Shaping a helical minibinder to a polyketide cyclase

The binder covers a largely hydrophobic surface of its target, a protein of the polyketide cyclase / dehydrase and lipid transport family. Strands contribute aliphatic side chains and threonines, helices add many phenylalanines and leucines, and several arginines offer partners for acidic groups.

Target sequence: MKFSTREDIEAPVDYVFGQVSDFGAFERQALRRGAEVRRVDSGPFKEGSSWDVAFKFRGKDRNMRANLEHLDAPNGFRIETVANGIDGLTQVDLVPLSPHRTRIAVSIDLTAKSLSARLLLQSLKLAKSNLTNRFKKRIADFSQDIEDRYRTGA

The minibinder has 67 residues and meets this surface with two helices joined by a loop.

Starting binder sequence: DEKEELREALEEAMDAIFDVLYFSLVFFLFLANPDDDDGDEKVEEVEEEMDEISDFLEDFIDDFVNQ

Predicted structure:
Amino acid sequence: MKFSTREDIEAPVDYVFGQVSDFGAFERQALRRGAEVRRVDSGPFKEGSSWDVAFKFRGKDRNMRANLEHLDAPNGFRIETVANGIDGLTQVDLVPLSPHRTRIAVSIDLTAKSLSARLLLQSLKLAKSNLTNRFKKRIADFSQDIEDRYRTGA
Amino acid sequence: DEKEELREALEEAMDAIFDVLYFSLVFFLFLANPDDDDGDEKVEEVEEEMDEISDFLEDFIDDFVNQ
């Protein structure tokens, strides 16, 4: 089951890549919000870098591993998220349209690894258009935030 | 019993779907709002969507187990 969208950002590709690949900012915000985020590897973020993430949602403890499976600056990256019976793949691709304009393509792909997960993803497909529209709006807002940040003080 | 075991397996799978979806959606929110409280409202919107997905899947699980 896959959600995907594209947006054009009025900013150079290197700036956009710096914003979307700032994994330290992700870590800081996650910790601020009470998640436990632990790097498995050490040193600079690179292909093969991993996080163990623990957080609470609806009174339950949640745990997953996120893997930076692919990193190709300034063209994009891929993050694999692994939970029991489900794998997620988040992919970000950047294409320079001009020196000051970048296209971002974002996708989230859910793969069932158990029969129970397959049944639930099949049922969730009935709501896919709603989920896709919300996903598109979030990425549009995210893209606008990057553009605004570039415009006002990059 | 067999119905309870089936429900438990389906709820574990639902939890895993939530973990992957939640991480994937908040990843971009945290990048967009690295410094401030505006991110809290947007995270609440993601959590409301996750609650709606939960209700949808729980209804499916109930129907599937009790068919």
């Amino acid at each position: 089951m896959k959600f995907s969208t594209r947006e054009d950002i009025e900013a150079p590709v290197d700036y956009v890549f710096g914003q979307v690949s700032d994994f330290g900012a992700f870590e800081r915000q996650a910790l601020r919000r009470g998640a436990e985020v632990r790097r498995v590897d050490s040193g600079p973020f690179k292909e093969g870098s991993s996080w163990d993430v623990a957080f609470k949602f609806r009174g339950k403890d949640r745990n997953m591993r996120a893997n930076l499976e692919h990193l190709d600056a300034p063209n994009g990256f891929r993050i694999e998220t692994v939970a029991n019976g489900i794998d997620g793949l988040t992919q970000v691709d950047l294409v320079p349209l001009s020196p000051h304009r970048t296209r971002i393509a974002v996708s989230i792909d859910l793969t069932a690894k158990s029969l129970s997960a397959r049944l639930l993803l099949q049922s969730l497909k009935l709501a896919k258009s709603n989920l896709t529209n919300r996903f598109k709006k979030r990425i549009a807002d995210f893209s606008q935030d990057i553009e605004d940040r570039y415009r006002t003080g990059a | 019993d067999e119905k309870e075991e089936l429900r438990e397996a389906l709820e574990e799978a639902m939890d895993a779907i939530f973990d992957v979806l939640y991480f994937s959606l908040v990843f971009f929110l945290f990048l967009a709002n690295p410094d401030d409280d505006d991110g809290d409202e947007k995270v609440e919107e993601v959590e409301e969507e996750m609650d709606e997905i939960s209700d949808f899947l729980e209804d499916f699980i109930d129907d599937f187990v009790n068919q």

All structures and changes in binding described here are computed predictions rather than experimental observations. Each step applies several swaps to the parent, the best design so far, and is compared with it. Swapped residues always belong to the binder.

Step 1 makes L25->D and I61->M, and predicted affinity holds steady, so the parent stays. L25 only grazes the target, whereas aspartate forms salt bridges with target R134 and R138. Methionine takes over the contact with target L120. The cost of stripping water from the aspartate may offset its new bridges.

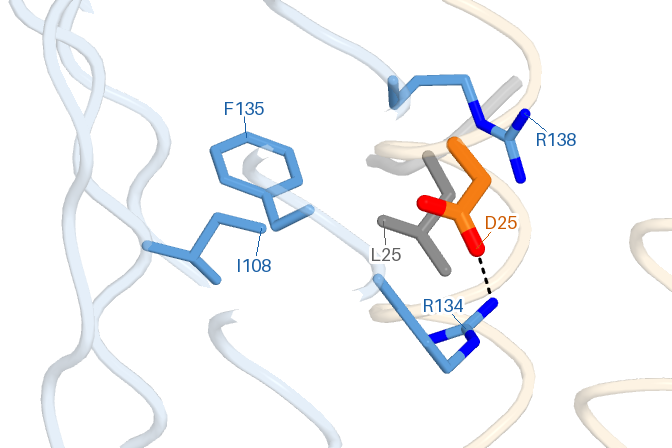
Binder L25->D near target I108, R134, F135 and R138, with the old side chain gray, the new one orange and target residues blue. In every panel, a dashed line is a polar contact in that particular model; some don't hold up in repeat predictions, and the text doesn't count them.

Step 2 tries V46->I and E52->D, with little predicted effect, and neither is kept. Position 46 still rests against target R138, and the shorter acid still pairs with target R134. These conservative swaps appear to do the same jobs as before.

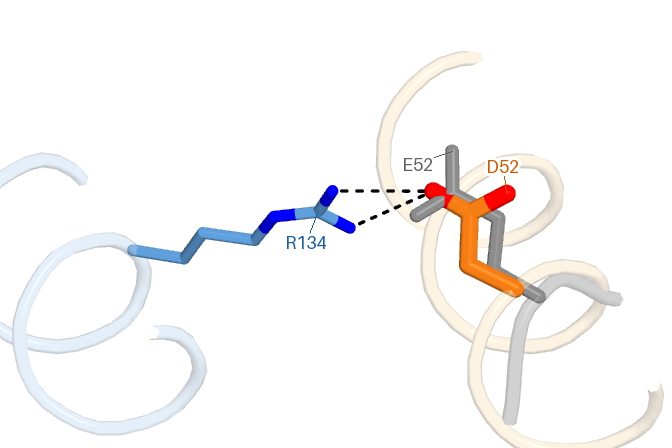
Binder E52->D beside target R134.

In step 3, F28->W and L31->D are predicted to destabilize the complex and are dropped. F28 sits among target T90, V92, V106, I139 and F142, but tryptophan meets only target F77 and T90, suggesting a poor fit. Aspartate gives up the packing of L31 against target V20, D22 and F142. Either loss could be responsible.

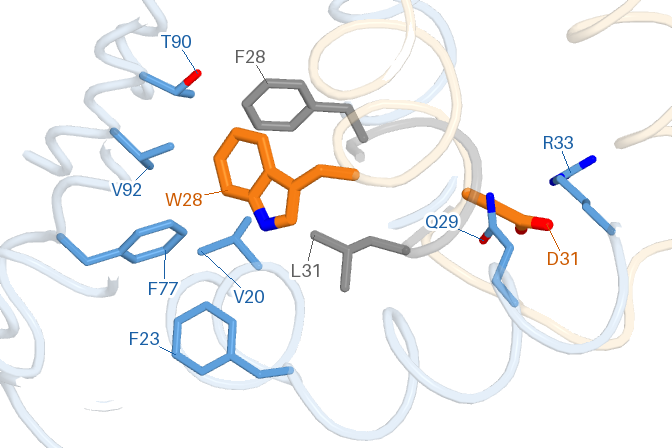
Binder F28->W and L31->D with target V20, F77, T90 and V92.

Step 4 combines V20->M, F27->M and V43->W, and predicted affinity falls sharply. M20 reaches more of the target than valine does, and W43 keeps the contact with target R33, but M27 loses target F23 and F77. Lost aromatic packing or crowding at position 20 may outweigh the added contacts. The parent stands.

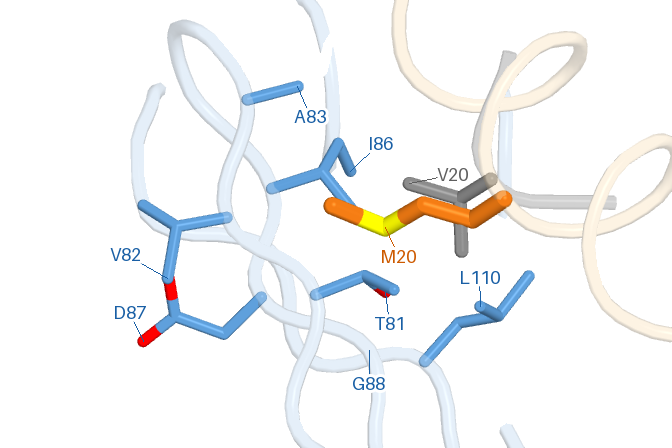
Binder V20->M among target T81, A83, I86 and L110.

With F18->Y and L25->F in step 5, predicted affinity rises, and this design becomes the parent. Both original residues, on the first helix, hardly reach the target. Now Y18 lies against target F55 and F57, and F25 against target I108 and F135. Covering this nonpolar surface probably helps, though neither swap can be credited alone.

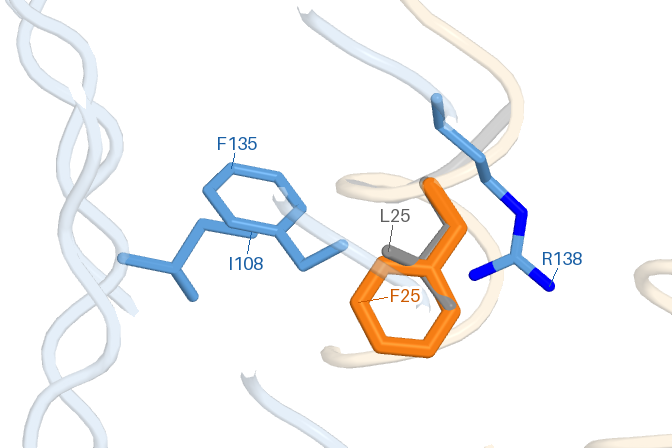
Binder L25->F near target I108, F135 and R138.

Step 6 introduces Y18->I, D35->N, E49->R and F64->I, a set that is expected to hurt and is discarded. Arginine replaces a salt bridge to target R138 with a positive charge near target R134, a likely repulsion. I18 also loses target F55, while positions 35 and 64 keep similar contacts.

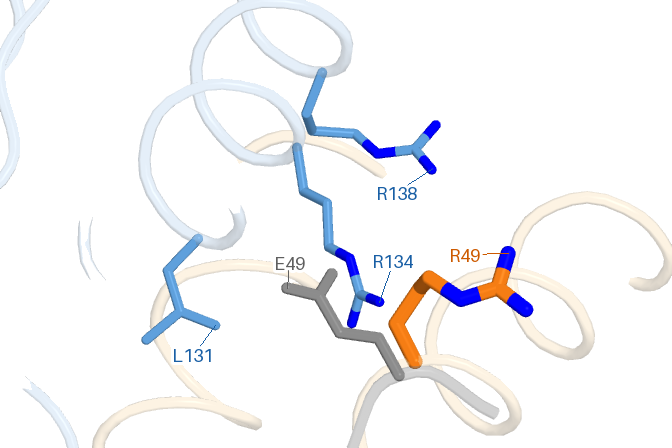
Binder E49->R near target L131, R134 and R138.

Step 7 makes F27->Y, D40->S, E49->D and E52->D, leaving predicted affinity about level and the parent unchanged. Y27 retains the ring's packing and adds a hydrogen bond to the backbone of target V20. S40 gives up a salt bridge to target R33, and both shortened acids pair with target R134. The effects may be small or may cancel.

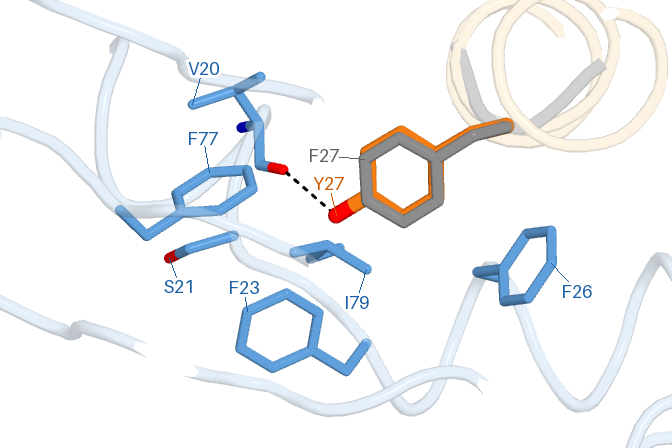
Binder F27->Y among target V20, F23, F26, F77 and I79.

In step 8, I17->F and F56->Y are predicted to destabilize the complex greatly, so both are dropped. I17 nestles against target I86, L120 and L121. Phenylalanine keeps only the last of these and meets target L110 and L124 instead, perhaps because it cannot fit the same space. A new hydrogen bond from Y56 to the backbone of target S123 does not rescue the pair.

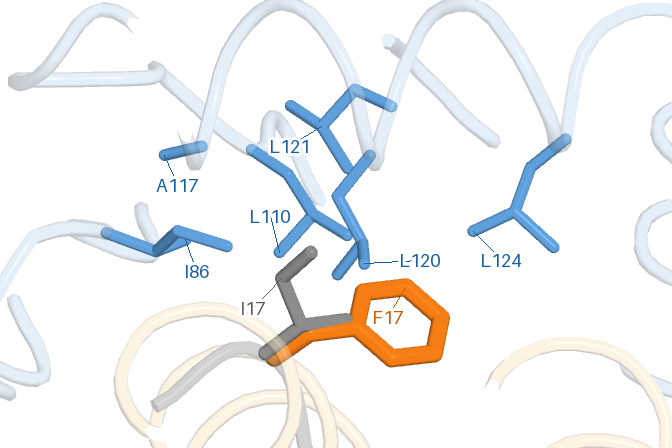
Binder I17->F among target I86, L110, L120, L121 and L124.

Step 9 brings E12->S, A13->E, Y22->K and F27->Y, and predicted affinity rises. All four pass into the parent. E13 keeps alanine's contacts and adds hydrogen bonds to target N84, S114 and the backbone of G85. S12 also bonds to target N84, Y27 again bonds to the backbone of target V20, and K22 lets go of target F55. The polar network around E13 is a plausible source of the gain, but it is not tested alone.

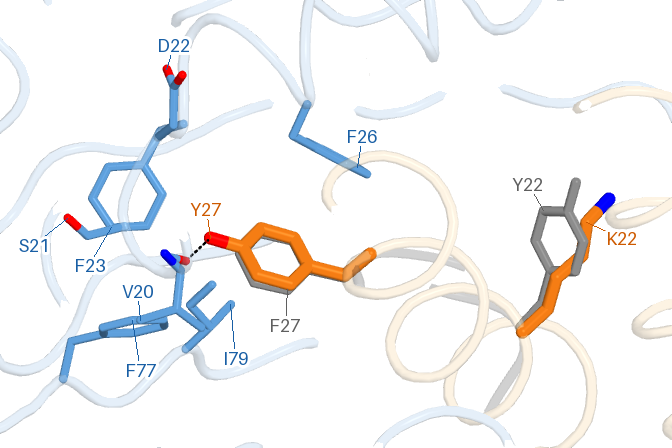
Binder F27->Y and Y22->K with target V20, F23, F26 and F77.

Step 10 tests E45->Q and I53->V, which are predicted to be about neutral and are not kept. Valine still touches target L131. Salt bridges from binder E45 to target R138 and from binder D51 to target R58 disappear, suggesting that neither contributes much.

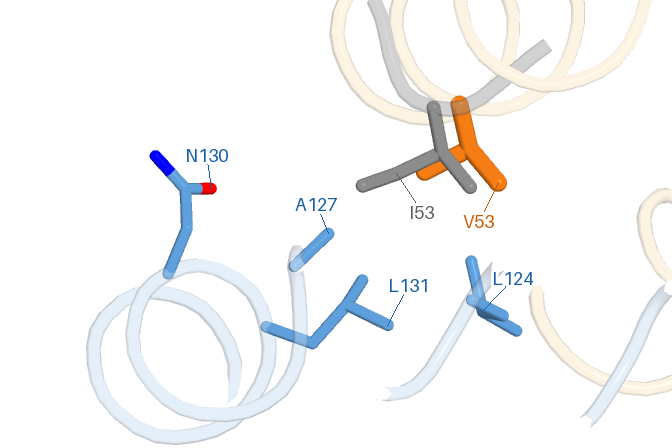
Binder I53->V near target L124, A127, N130 and L131.

The swaps of step 11, D51->I and F64->W, are expected to hurt badly, and the parent stays. I51 trades the bridge to target R58 for contact with target F57, while W64 remains on target L119. These local changes explain little, although on the other helix E13 loses its bonds to target N84 and G85 and finds new partners.

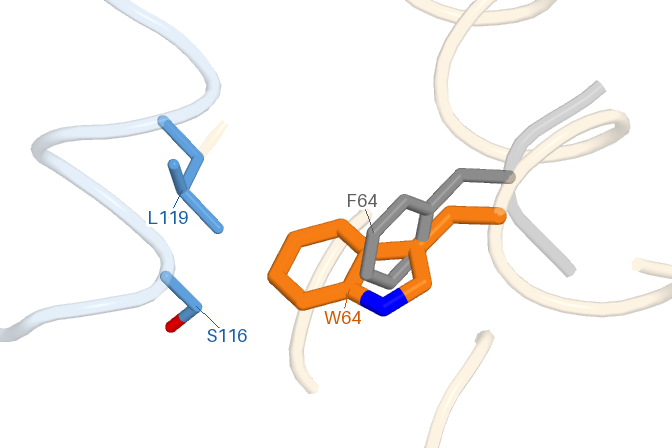
Binder F64->W beside target S116 and L119.

Step 12 makes V20->I, L31->V and E49->Y, which are predicted to stabilize the complex and give a new parent. I20 keeps target I86 and exchanges target L110 for T81 and A83. Y49 replaces salt bridges with hydrogen bonds to target N130 and the backbone of L131, lying against both. V31 retains only target F142, so gains at positions 20 and 49 may outweigh its reduced reach.

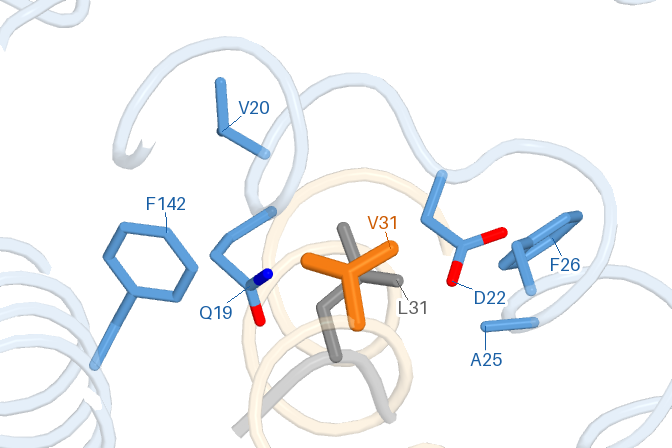
Binder L31->V near target V20, D22, A25, F26 and F142.

After D40->L and F64->L in step 13, predicted affinity hardly moves, and the parent is retained. The salt bridge to target R33 goes and the contact with target L119 fades, so both seem dispensable.

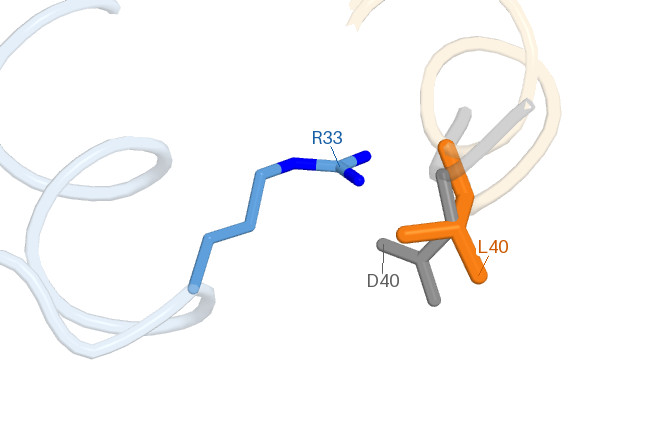
Binder D40->L beside target R33.

Step 14 pairs D37->E, in the loop, with D40->S and is expected to make little difference. Neither is carried forward. Salt bridges to target R32 and R33 are lost, possibly at little cost because water can satisfy these charges.

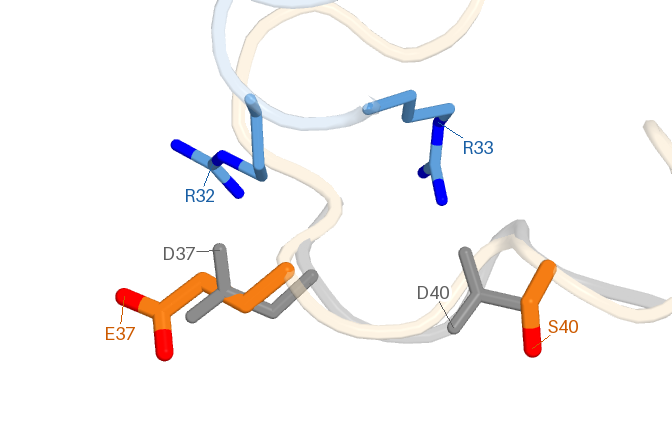
Binder D37->E and D40->S near target R32 and R33.

In step 15, F25->Y and D40->Q leave predicted affinity much the same, and the parent stands. Y25 stays against target R134 and F135, loses target R138, reaches target F3 and I108, and bonds to the backbone of target L131. Q40 turns the bridge to target R33 into a hydrogen bond. Either ring appears to serve at position 25.

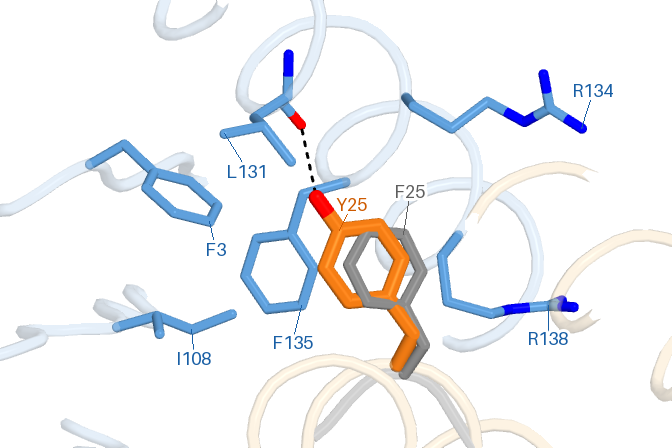
Binder F25->Y among target F3, I108, L131, R134 and F135.

Step 16 introduces A16->Y, I20->Y, S24->W and V31->H, and predicted affinity falls steeply. The hydrogen bond from S24 to target T90 is lost, and H31 leaves target F142 for Q29. The whole binder shifts, and E13 parts from target N84. The larger side chains probably overfill this face of the helix, and the set is discarded.

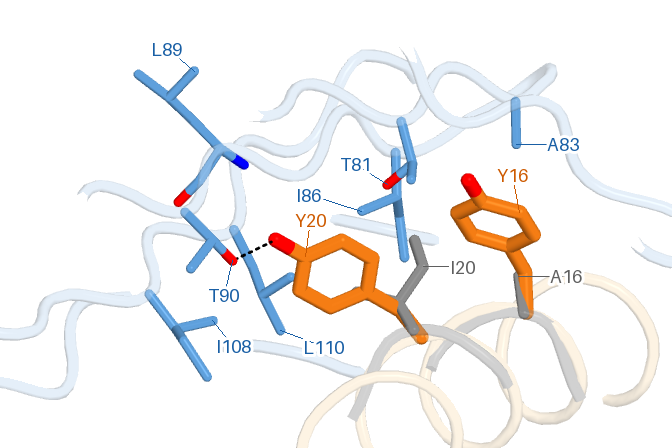
Binder I20->Y and A16->Y with target T81, A83, I86, I108 and L110.

Step 17 tries S24->T and D40->S, with no clear change in predicted affinity, so neither is kept. Threonine loses the bond to target T90 but keeps target I108 and gains target F135, perhaps an even trade. Serine again releases target R33.

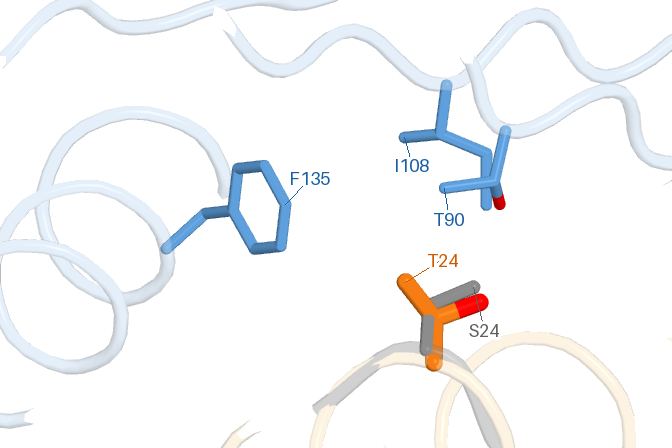
Binder S24->T near target T90, I108 and F135.

In step 18, E13->L, I17->S, I20->L and V43->L are predicted to destabilize the complex severely and are dropped. L13 cannot make glutamate's hydrogen bonds, and S17 scarcely reaches target I86, L120 and L121. Both losses are likely contributors. L20 adds contacts with target D87 and L110, while position 43 remains marginal.

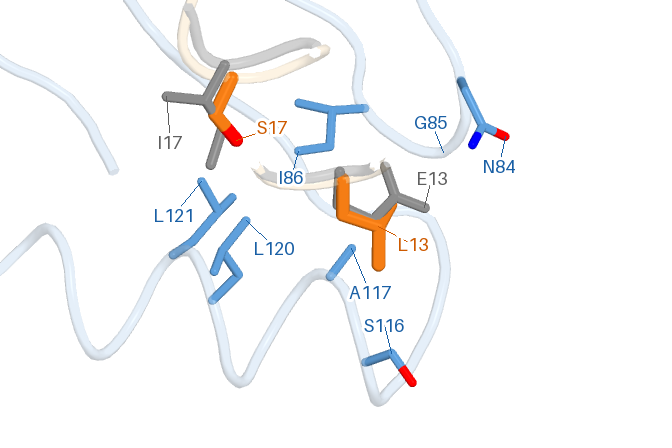
Binder E13->L and I17->S with target N84, G85, I86, L120 and L121.

Step 19 makes L10->F and S12->V, and predicted affinity is about unchanged, so the parent stays. Phenylalanine covers target S116, L119 and L120 just as leucine does. Valine makes fuller contact with target N84 than serine, apparently to little effect.

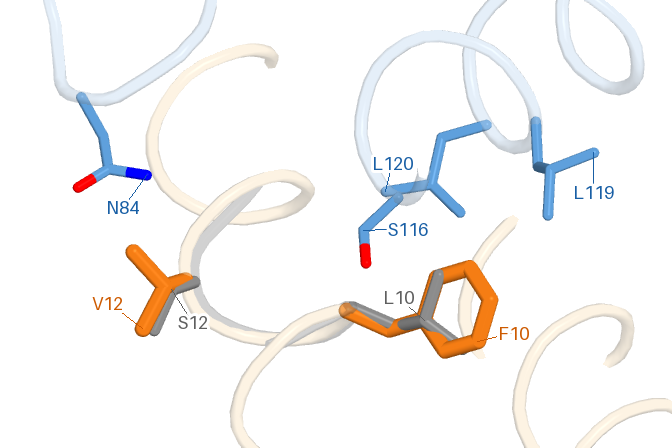
Binder L10->F and S12->V near target N84, S116, L119 and L120.

The best design is the parent formed in step 12, with predicted affinity far above that of the start. It carries E12->S, A13->E, F18->Y, V20->I, Y22->K, L25->F, F27->Y, L31->V and E49->Y.

Final binder sequence: DEKEELREALESEMDAIYDILKFSFVYFLFVANPDDDDGDEKVEEVEEYMDEISDFLEDFIDDFVNQ

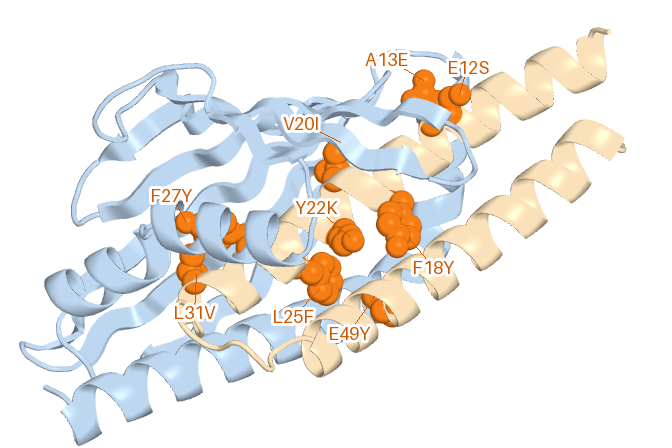
The final complex, with the target pale blue, the binder pale orange and side chains that differ from the start as orange spheres.

The predictions favor a binder whose first helix carries the interface with closely fitted side chains, though the grouped swaps make each preference an inference. Binder position 17 suits isoleucine, and position 20 a beta-branched residue such as isoleucine or valine. Positions 25 and 27 suit phenylalanine or tyrosine, position 28 phenylalanine, and position 31 an aliphatic residue. Small residues fit at 16 and 24, and glutamate at 13 bonds to the target's loops. On the second helix, the favored design places tyrosine at 49 and hydrophobic residues along the target's leucines.

The predictions disfavor bulky rings crowded into binder positions 16, 20 and 24, phenylalanine or serine at 17, tryptophan at 28, polar residues at 31, and positive charge beside target R134. Salt bridges to target R32 and R33 appear optional. Across this surface, the shape of a side chain seems to matter more than how many residues it touches.